A minibinder for a helical face of GreAB

A glutamate set beside a stretch of leucines, valines and alanines is the most distinctive residue of this site on transcription elongation factor GreAB, from a Gammaproteobacteria bacterium. All structures and binding effects described here come from computation, and none is an experimental finding.

The target sequence is: MNKSLLLDAIVGEITSTLNNSLAAAEEARATATNKENAAENKYDTLGLEAAYLAHGQSERVVQLEKDLAAYVSLRKRLKDHAIVEVGSVLKLEHETGETRFLFIGPASGGLVVSLGGVSVIVITPGSPLGKALLGGVIDDDVSIGVAGSATKARIADLW

The starting minibinder, 64 residues long, is: MNFRTVKKDYNFNAKLKKGDELLLVMIEKIDGENIYYLLAIFDDGEPKSRRVRMTEEQVKEYLE

Modelled complex:
Amino acid sequence: MNKSLLLDAIVGEITSTLNNSLAAAEEARATATNKENAAENKYDTLGLEAAYLAHGQSERVVQLEKDLAAYVSLRKRLKDHAIVEVGSVLKLEHETGETRFLFIGPASGGLVVSLGGVSVIVITPGSPLGKALLGGVIDDDVSIGVAGSATKARIADLW
Amino acid sequence: MNFRTVKKDYNFNAKLKKGDELLLVMIEKIDGENIYYLLAIFDDGEPKSRRVRMTEEQVKEYLE
């Protein structure tokens, strides 16, 4: 698994989400109208910042920027892992025969990226699945799910 | 990937050194001119970012 390319794909998706949030806010501002000072500050993105602040998206934008910073910093420190931790890629083989590729990320749980024809799902260490996997090693069995309907999976590969 | 590298020290609305890396997020067109929204990303014990806005002329002169 090429972790550098995987992180590039994740950064690309978060950047696209941020771009979409900014563009949606700008479209709403333009439609609602107005002749506030946007045109007077052509060397400044005040119009765009005012738009996302006015439409209550400032917390989302700030969070996406924090997520990007975390992933860019992580990308600079990538290495192969022998123990499941933040930055690990792993392959799970479920008892059903199904396999899944997972990435333990500092943020953006639930994000799915494709790399080399394989889907990789981002999970965070604080999620139920992340908690079950952290500290694991190759060939560990893990129980996933709630009591009474838990399924078993094995850590088949770890990077 | 929309990374850009500072090719010449930039000292306007932020202080950026040659070699610093920026992530291009969006380009907004204002009065027929492109204004670039970029993130400078730092890690001083925890990951942080700073918004940097550049004109197209500034991008051409200071980034590669």

That glutamate is the target's E65. The binder lays its strands across the target's helices and meets E65 with Y37, L39 and R51. To one side, binder L23 and V25 touch target V11, L68 and L18, while binder I41, D43 and P47 cover the stretch from target A69 to S73. Each candidate carries one or more swaps in the running best and is compared with it.

1. When I30F+K48M+R51D is modeled, the complex is greatly destabilized, and no reliable pose emerges. Binder I30 on strand 2 and K48 on strand 4 have little or no contact to lose, but R51, also on strand 4, forms a salt bridge with target E65. Aspartate there would face a like charge, which makes it the likeliest culprit of the three.

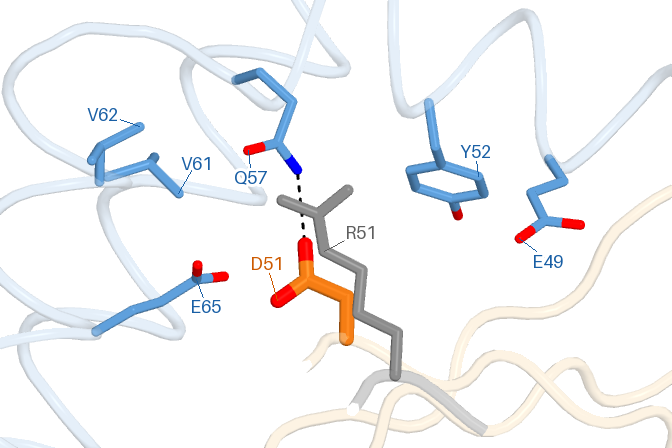
R51D near target E65, Y52 and V62, with the old side chain gray, the new one orange and target residues blue. In every panel, a dashed line is a polar contact in that particular model; the discussion ignores those that don't recur across predictions.

2. Under E28D+I35V, interaction with the target is predicted to be essentially unaffected, so the starting design stays. On strand 2, the shorter aspartate gives up the contact that E28 makes with target L48, apparently at little cost. Position 35, on strand 3, has no lasting contact as either residue.

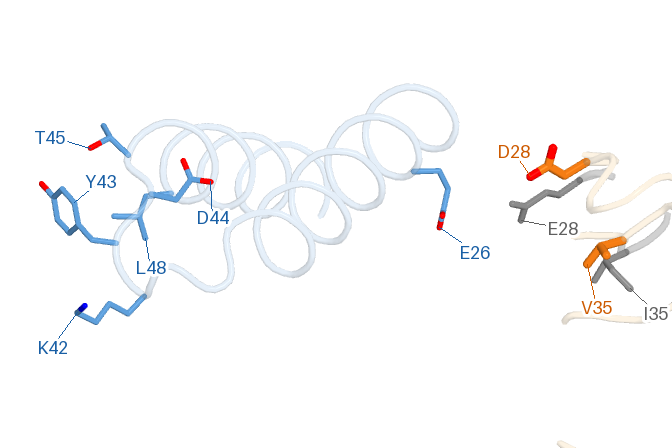
E28D and I35V, with target E26, Y43 and L48.

3. With F42I+R53S installed, the design is predicted to be an inferior binder. F42 on strand 3 only grazes target S73, and isoloeucine loses even that. On strand 4, serine cannot replace the salt bridge from R53 to target E49. That loss may be the cost, and a new contact between binder Y37 and target Y52 does not rescue the candidate.

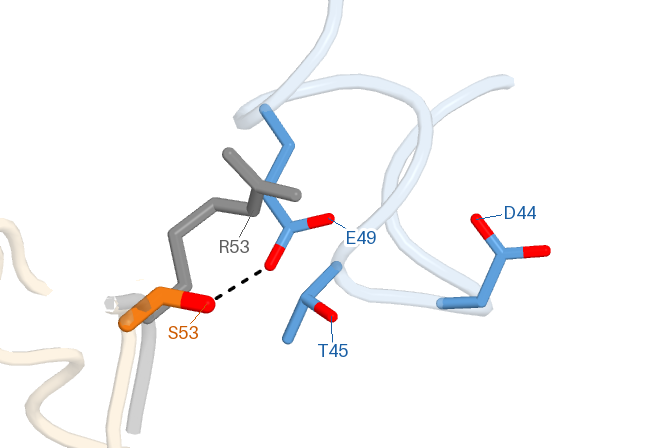
R53S, with target D44, T45 and E49.

4. The binder with L39A is expected to bind far less avidly than the running best. L39, on strand 3, lies against target E65, and with alanine the binder finds no dependable pose. Cutting leucine back to a methyl group probably leaves a hollow in the middle of the interface.

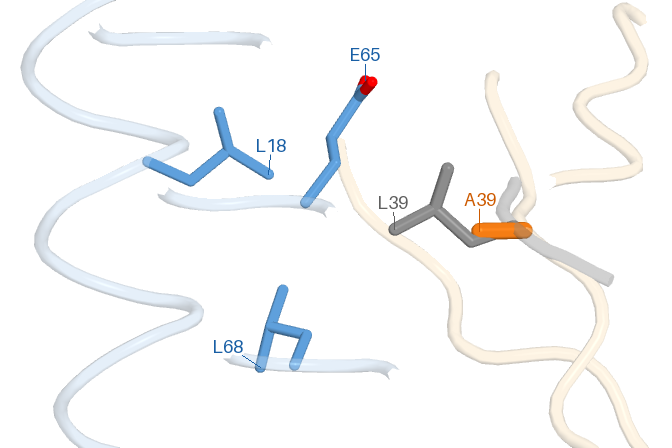
L39A laid onto the earlier design's pose, with target L18, E65 and L68.

5. When E21D is modeled, the complex is stabilized, and this candidate becomes the running best. E21 on strand 2 only brushes target K76, whereas aspartate rests against the lysine and forms a salt bridge. The charge is unchanged, so the gain presumably comes from a shorter side chain holding its carboxylate in a better place.

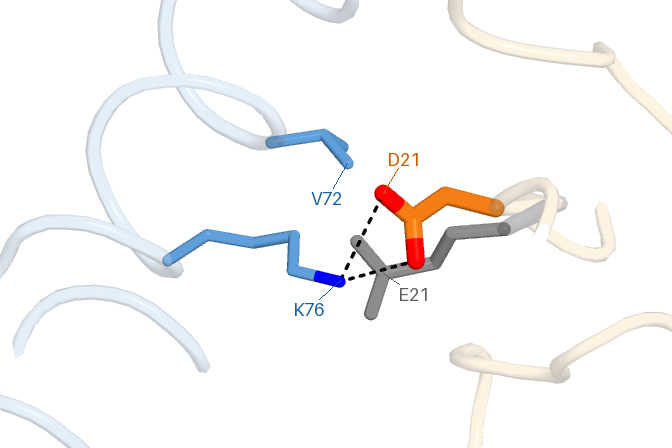
E21D, with the old binder laid onto the new pose, beside target V72 and K76.

6. Under L23M+E28D+D43Y, the predicted interaction is strongly disfavoured. L23 on strand 2 spans target V11, L68 and V72, but methionine keeps only V11. D43 on strand 3 has a hydrogen bond to target S73 and a salt bridge to R77, and tyrosine keeps neither. Position 28 also loses its hydrogen bonds to the backbone of target G47 and L48. Since E28D was tolerated earlier, I suspect the other two swaps more.

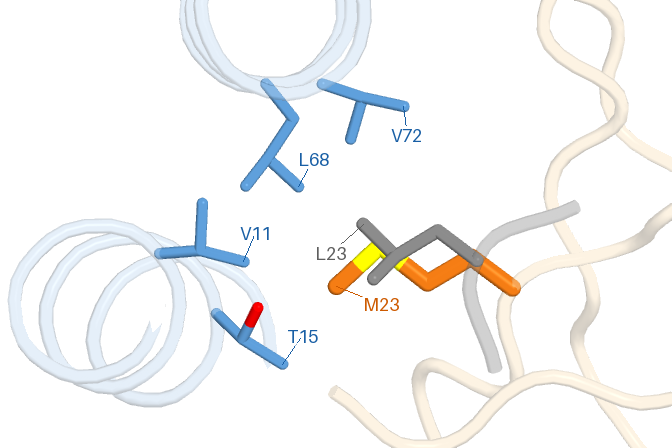
L23M among target V11, T15, L68 and V72.

7. With R51N installed, the design is predicted to be a far inferior binder, with no convincing pose. In the running best, the arginine pairs with target E65, lies along Y52 and G56, and hydrogen-bonds to the G56 backbone. Asparagine brings no repelling charge, so simply losing arginine's reach and positive charge seems enough to undo the complex.

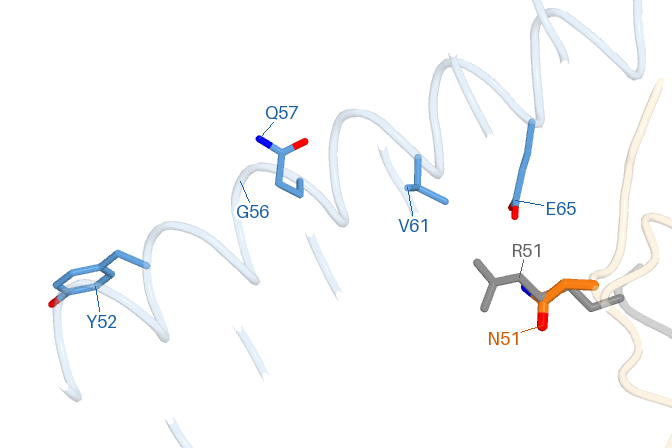
R51N, with target Y52, G56 and E65.

8. The binder with D31N+R53M should, by prediction, bind less avidly than the running best. Methionine trades the salt bridge to target E49 for contact with Y52, while N31, in a loop, just grazes target Y43. The pose shifts, and binder E28 loses its backbone hydrogen bond to target L48 and comes close to target E26. That meeting of like charges may add to the cost.

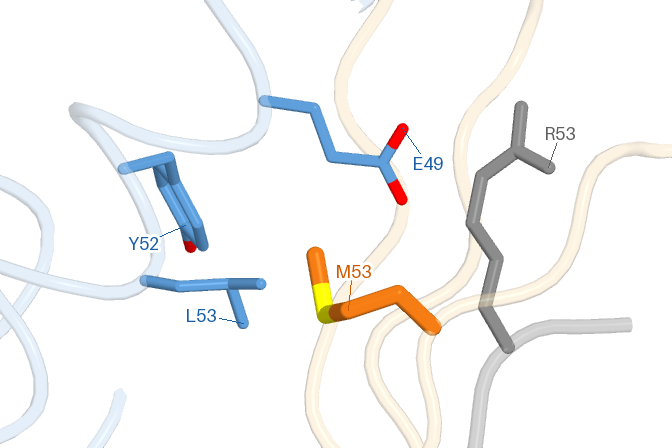
R53M, with target E49, Y52 and L53.

9. When S49G is modeled, the complex is greatly destabilized. S49 on strand 4 touches target E65 and A69 only lightly, and glycine has no lasting contact at all. The salt bridge from binder D43 to target R77 also disappears. The local contacts hardly explain so large a drop; glycine is a poor strand former and may loosen this part of the sheet.

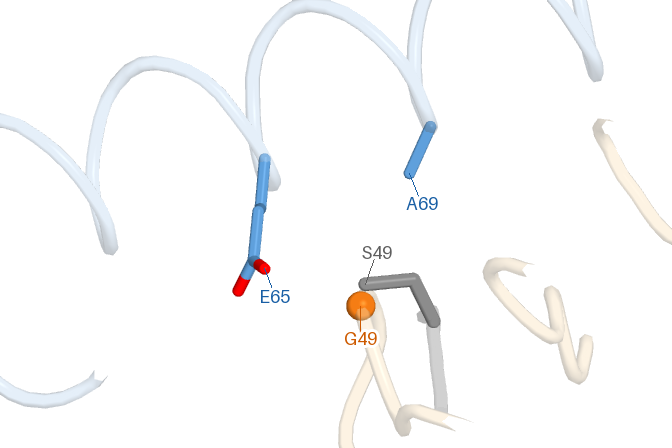
S49G beside target E65 and A69.

10. Under F3R+D21K+P47Y, the predicted interaction is strongly disfavoured, and no trustworthy pose remains. F3 on strand 1 sits against target D8, V11 and R75, and P47 on strand 4 against A69, A70 and S73. Lysine at 21 would face target K76 with a like charge, arginine would replace a hydrophobic ring, and tyrosine may be too large for proline's place. Any of these could be responsible.

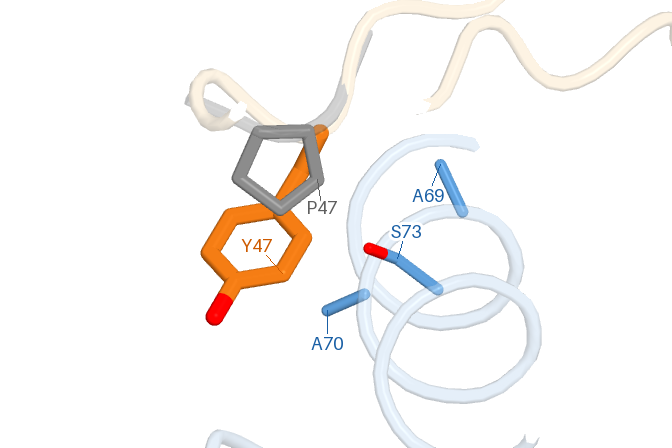
P47Y over target A69, A70 and S73.

11. With L23Y+R53V installed, the design is predicted to be a far inferior binder. Tyrosine keeps target V11 and L68 and adds a hydrogen bond to T15, but loses V72. Valine touches target L48, E49 and Y52 in place of arginine's salt bridge. The pose shifts, binder F3 leaves target V11, and binder E28 again nears target E26. The new contacts seem to come at the price of the overall fit.

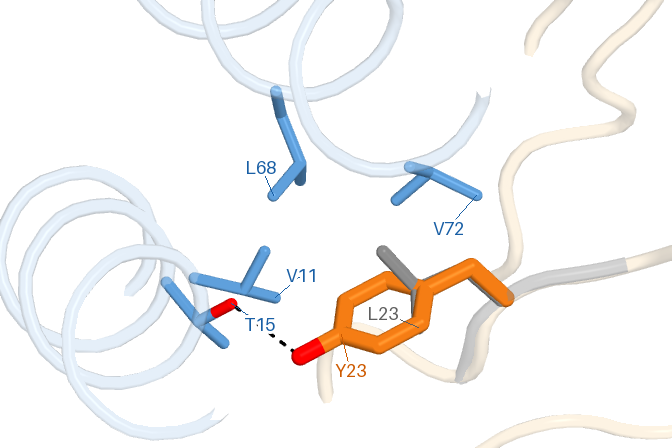
L23Y, with the old binder laid onto the new pose, among target V11, T15, L68 and V72.

12. The binder with F3L+L23W is expected to bind less avidly than the running best. Tryptophan retains target V11, L68 and V72 and adds a hydrogen bond to T15. Leucine at 3, however, loses the ring's hold on target D8, V11 and R75. That is the visible loss, though the bulk of tryptophan could also carry a cost.

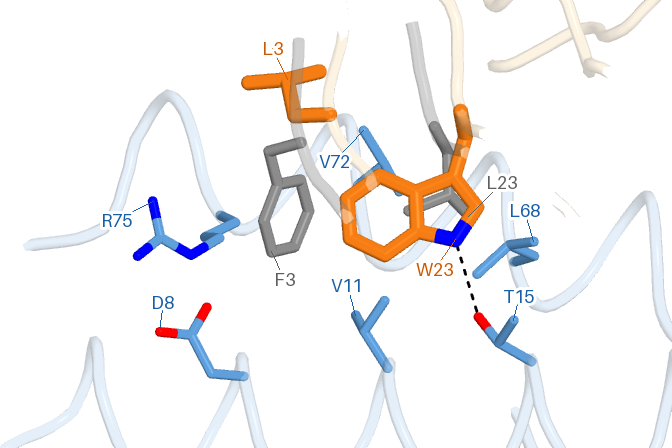
L23W and F3L, with target D8, V11, T15, L68, V72 and R75.

13. When I30Y+L39S is modeled, the complex is greatly destabilized and has no reliable pose. Binder I30 makes no lasting target contact, while L39 now lies against both E65 and L68 of the target. A small polar serine would leave that surface uncovered, which fits the alanine result, although the tyrosine's share is unknown.

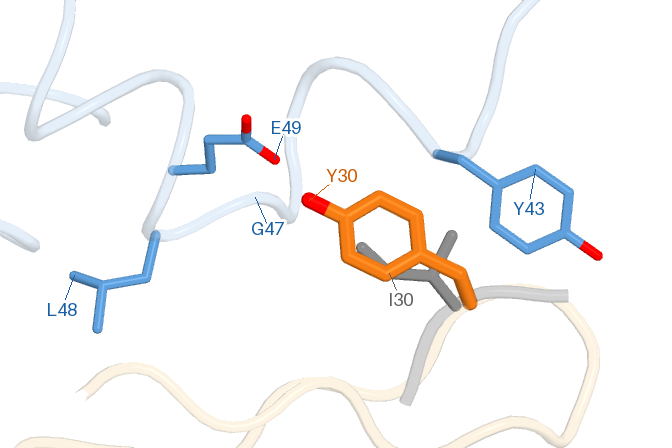
I30Y laid onto the earlier design's pose, near target Y43, G47, L48 and E49.

14. Under L39E, the predicted interaction is strongly disfavoured, again without a credible pose. Glutamate is close to leucine in size, but it would put a negative charge next to target E65 and against the nonpolar L68. Together with alanine and serine, it suggests that this position needs both bulk and hydrophobicity.

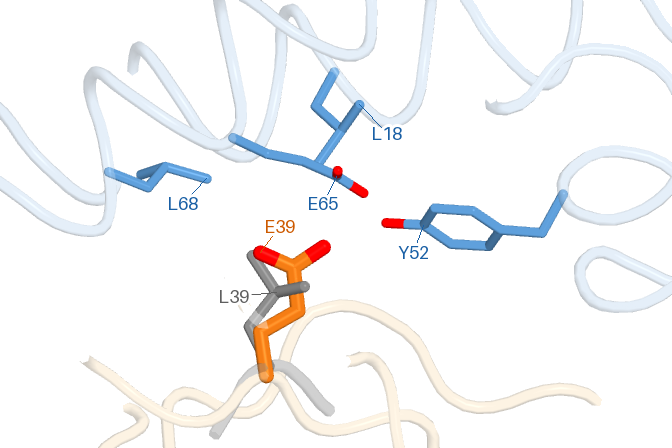
L39E laid onto the earlier design's pose, with target L18, Y52, E65 and L68.

15. With I41V+S49F+E56K installed, the design is predicted to be a superior binder, and it becomes the running best. Valine on strand 3 keeps isoleucine's contacts with target A69 and V72, and position 56, in the binder's helix, has no lasting contact before or after. Where serine only skimmed the target, phenylalanine now lies across E65, K66 and A69. A ring suits the aliphatic stems of those charged residues and is the likeliest source of the gain, though it is not tested alone.

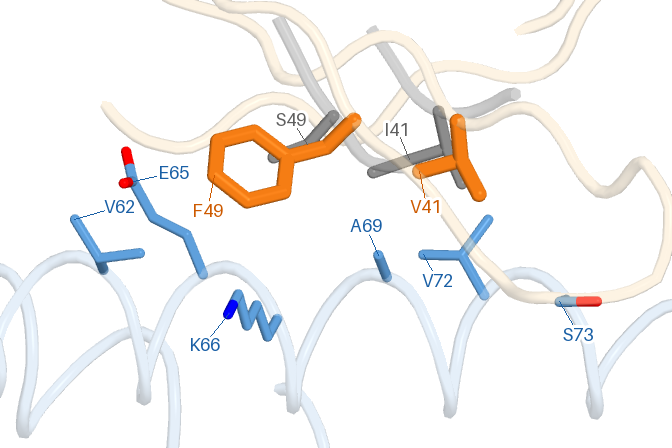
I41V and S49F, with target E65, K66, A69 and V72.

16. The binder with E28N is expected to bind about as avidly as the running best, which stays in place. E28 hydrogen-bonds to the backbone of target L48 and E49 but sits near the like charge of E49. Neutral asparagine gives up both features and touches target E26 as the pose shifts, while binder Y37 gains a hydrogen bond to target E65. The gains and losses appear to cancel.

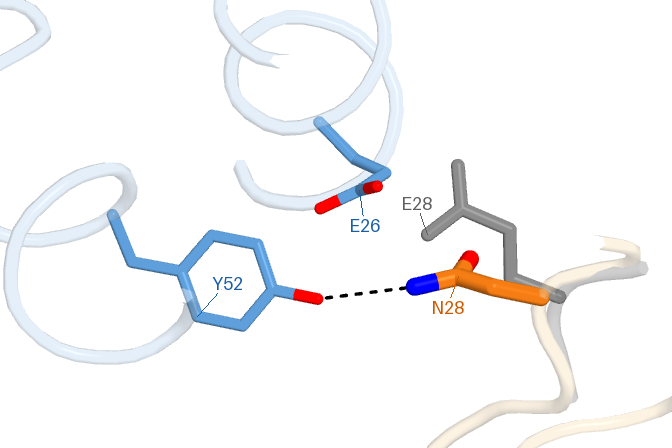
E28N, with the old binder laid onto the new pose, near target E26 and Y52.

17. When M1S+M26R is modeled, the complex is stabilized, and both swaps are carried forward. At the binder's N-terminus, serine drops methionine's contacts with target V11, G12 and T15 and only brushes D8 and R75. On strand 2, M26 touches target L48 and Y52, whereas arginine lies along N19 and L22. Binder R51 also gains packing against target E65. Arginine's long stem and polar tip may suit this mixed surface, but the two swaps cannot be separated.

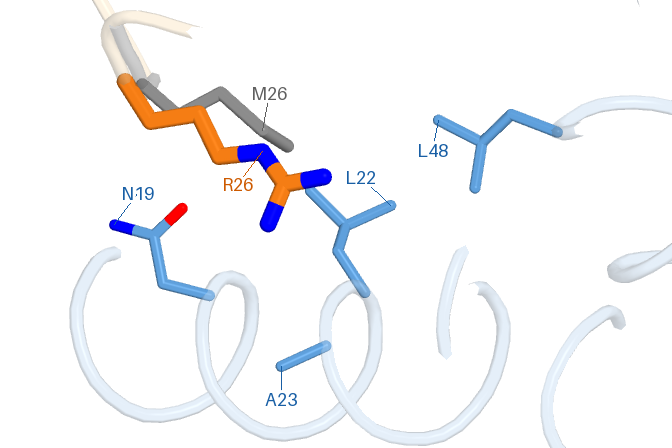
M26R, with the old binder laid onto the new pose, beside target N19, L22, A23 and L48.

18. Under D21I+F49M+R53Q, the predicted interaction is strongly disfavoured. Isoleucine still touches target K76 but cannot form a salt bridge, and methionine keeps target E65 and A69 but loses K66. Glutamine gains a hydrogen bond to target E49, where R53 by now has no lasting contact. Binder D43 picks up K76 but stops packing against target S73, and binder P47 leaves target A69 and A70. The swaps at 21 and 49 seem the likelier causes.

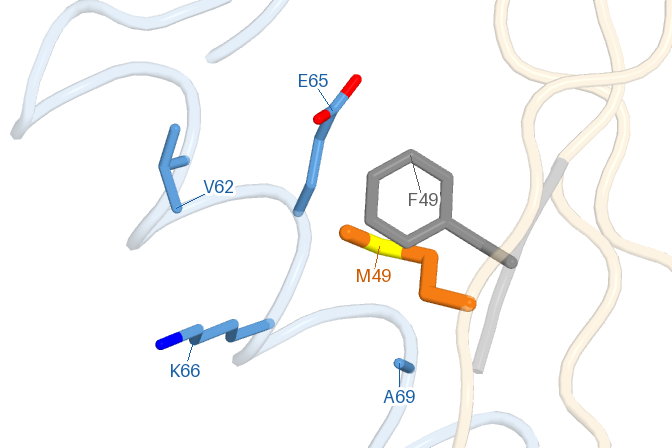
F49M, with target V62, E65, K66 and A69.

The best design overall is candidate 17, which carries M1S+E21D+M26R+I41V+S49F+E56K and is predicted to bind far better than the start, with a confidently modeled interface.

Its sequence is: SNFRTVKKDYNFNAKLKKGDDLLLVRIEKIDGENIYYLLAVFDDGEPKFRRVRMTKEQVKEYLE

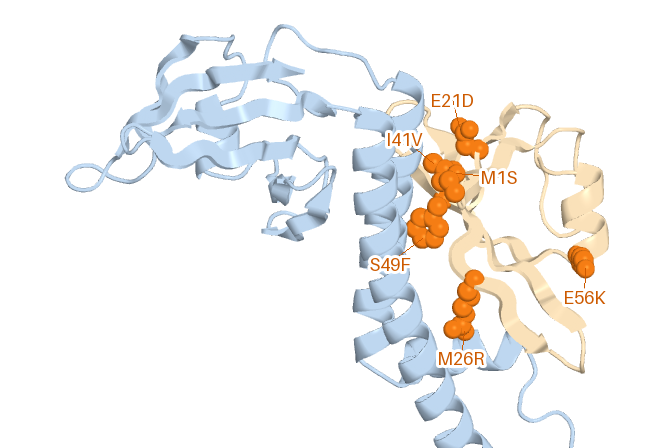
The final complex, with the target pale blue, the binder pale orange and the side chains that differ from the start as orange spheres.

Against this target, the predictions favor a binder that surrounds E65: arginine at binder position 51 for the salt bridge, leucine at 39 for hydrophobic cover, Y37 for a hydrogen bond, and probably an aromatic ring at 49 reaching to target K66 and A69. Beside these, they favor nonpolar side chains over target V11, L18, L68, A69 and V72, supplied by binder F3, L23, V25, V41 and P47. At the basic end of the site, binder aspartates at 21 and 43 pair with target K76 and R77, and at 21 aspartate does better than glutamate. Arginine at 26 fits along target N19 and L22, while position 28 tolerates some change.

The predictions argue most clearly against a small or charged residue at 39, loss of the arginine at 51, and glycine at 49. With less certainty, since those swaps come in groups, they also disfavor replacing L23, shrinking F3, or removing the negative charge at 21 or 43.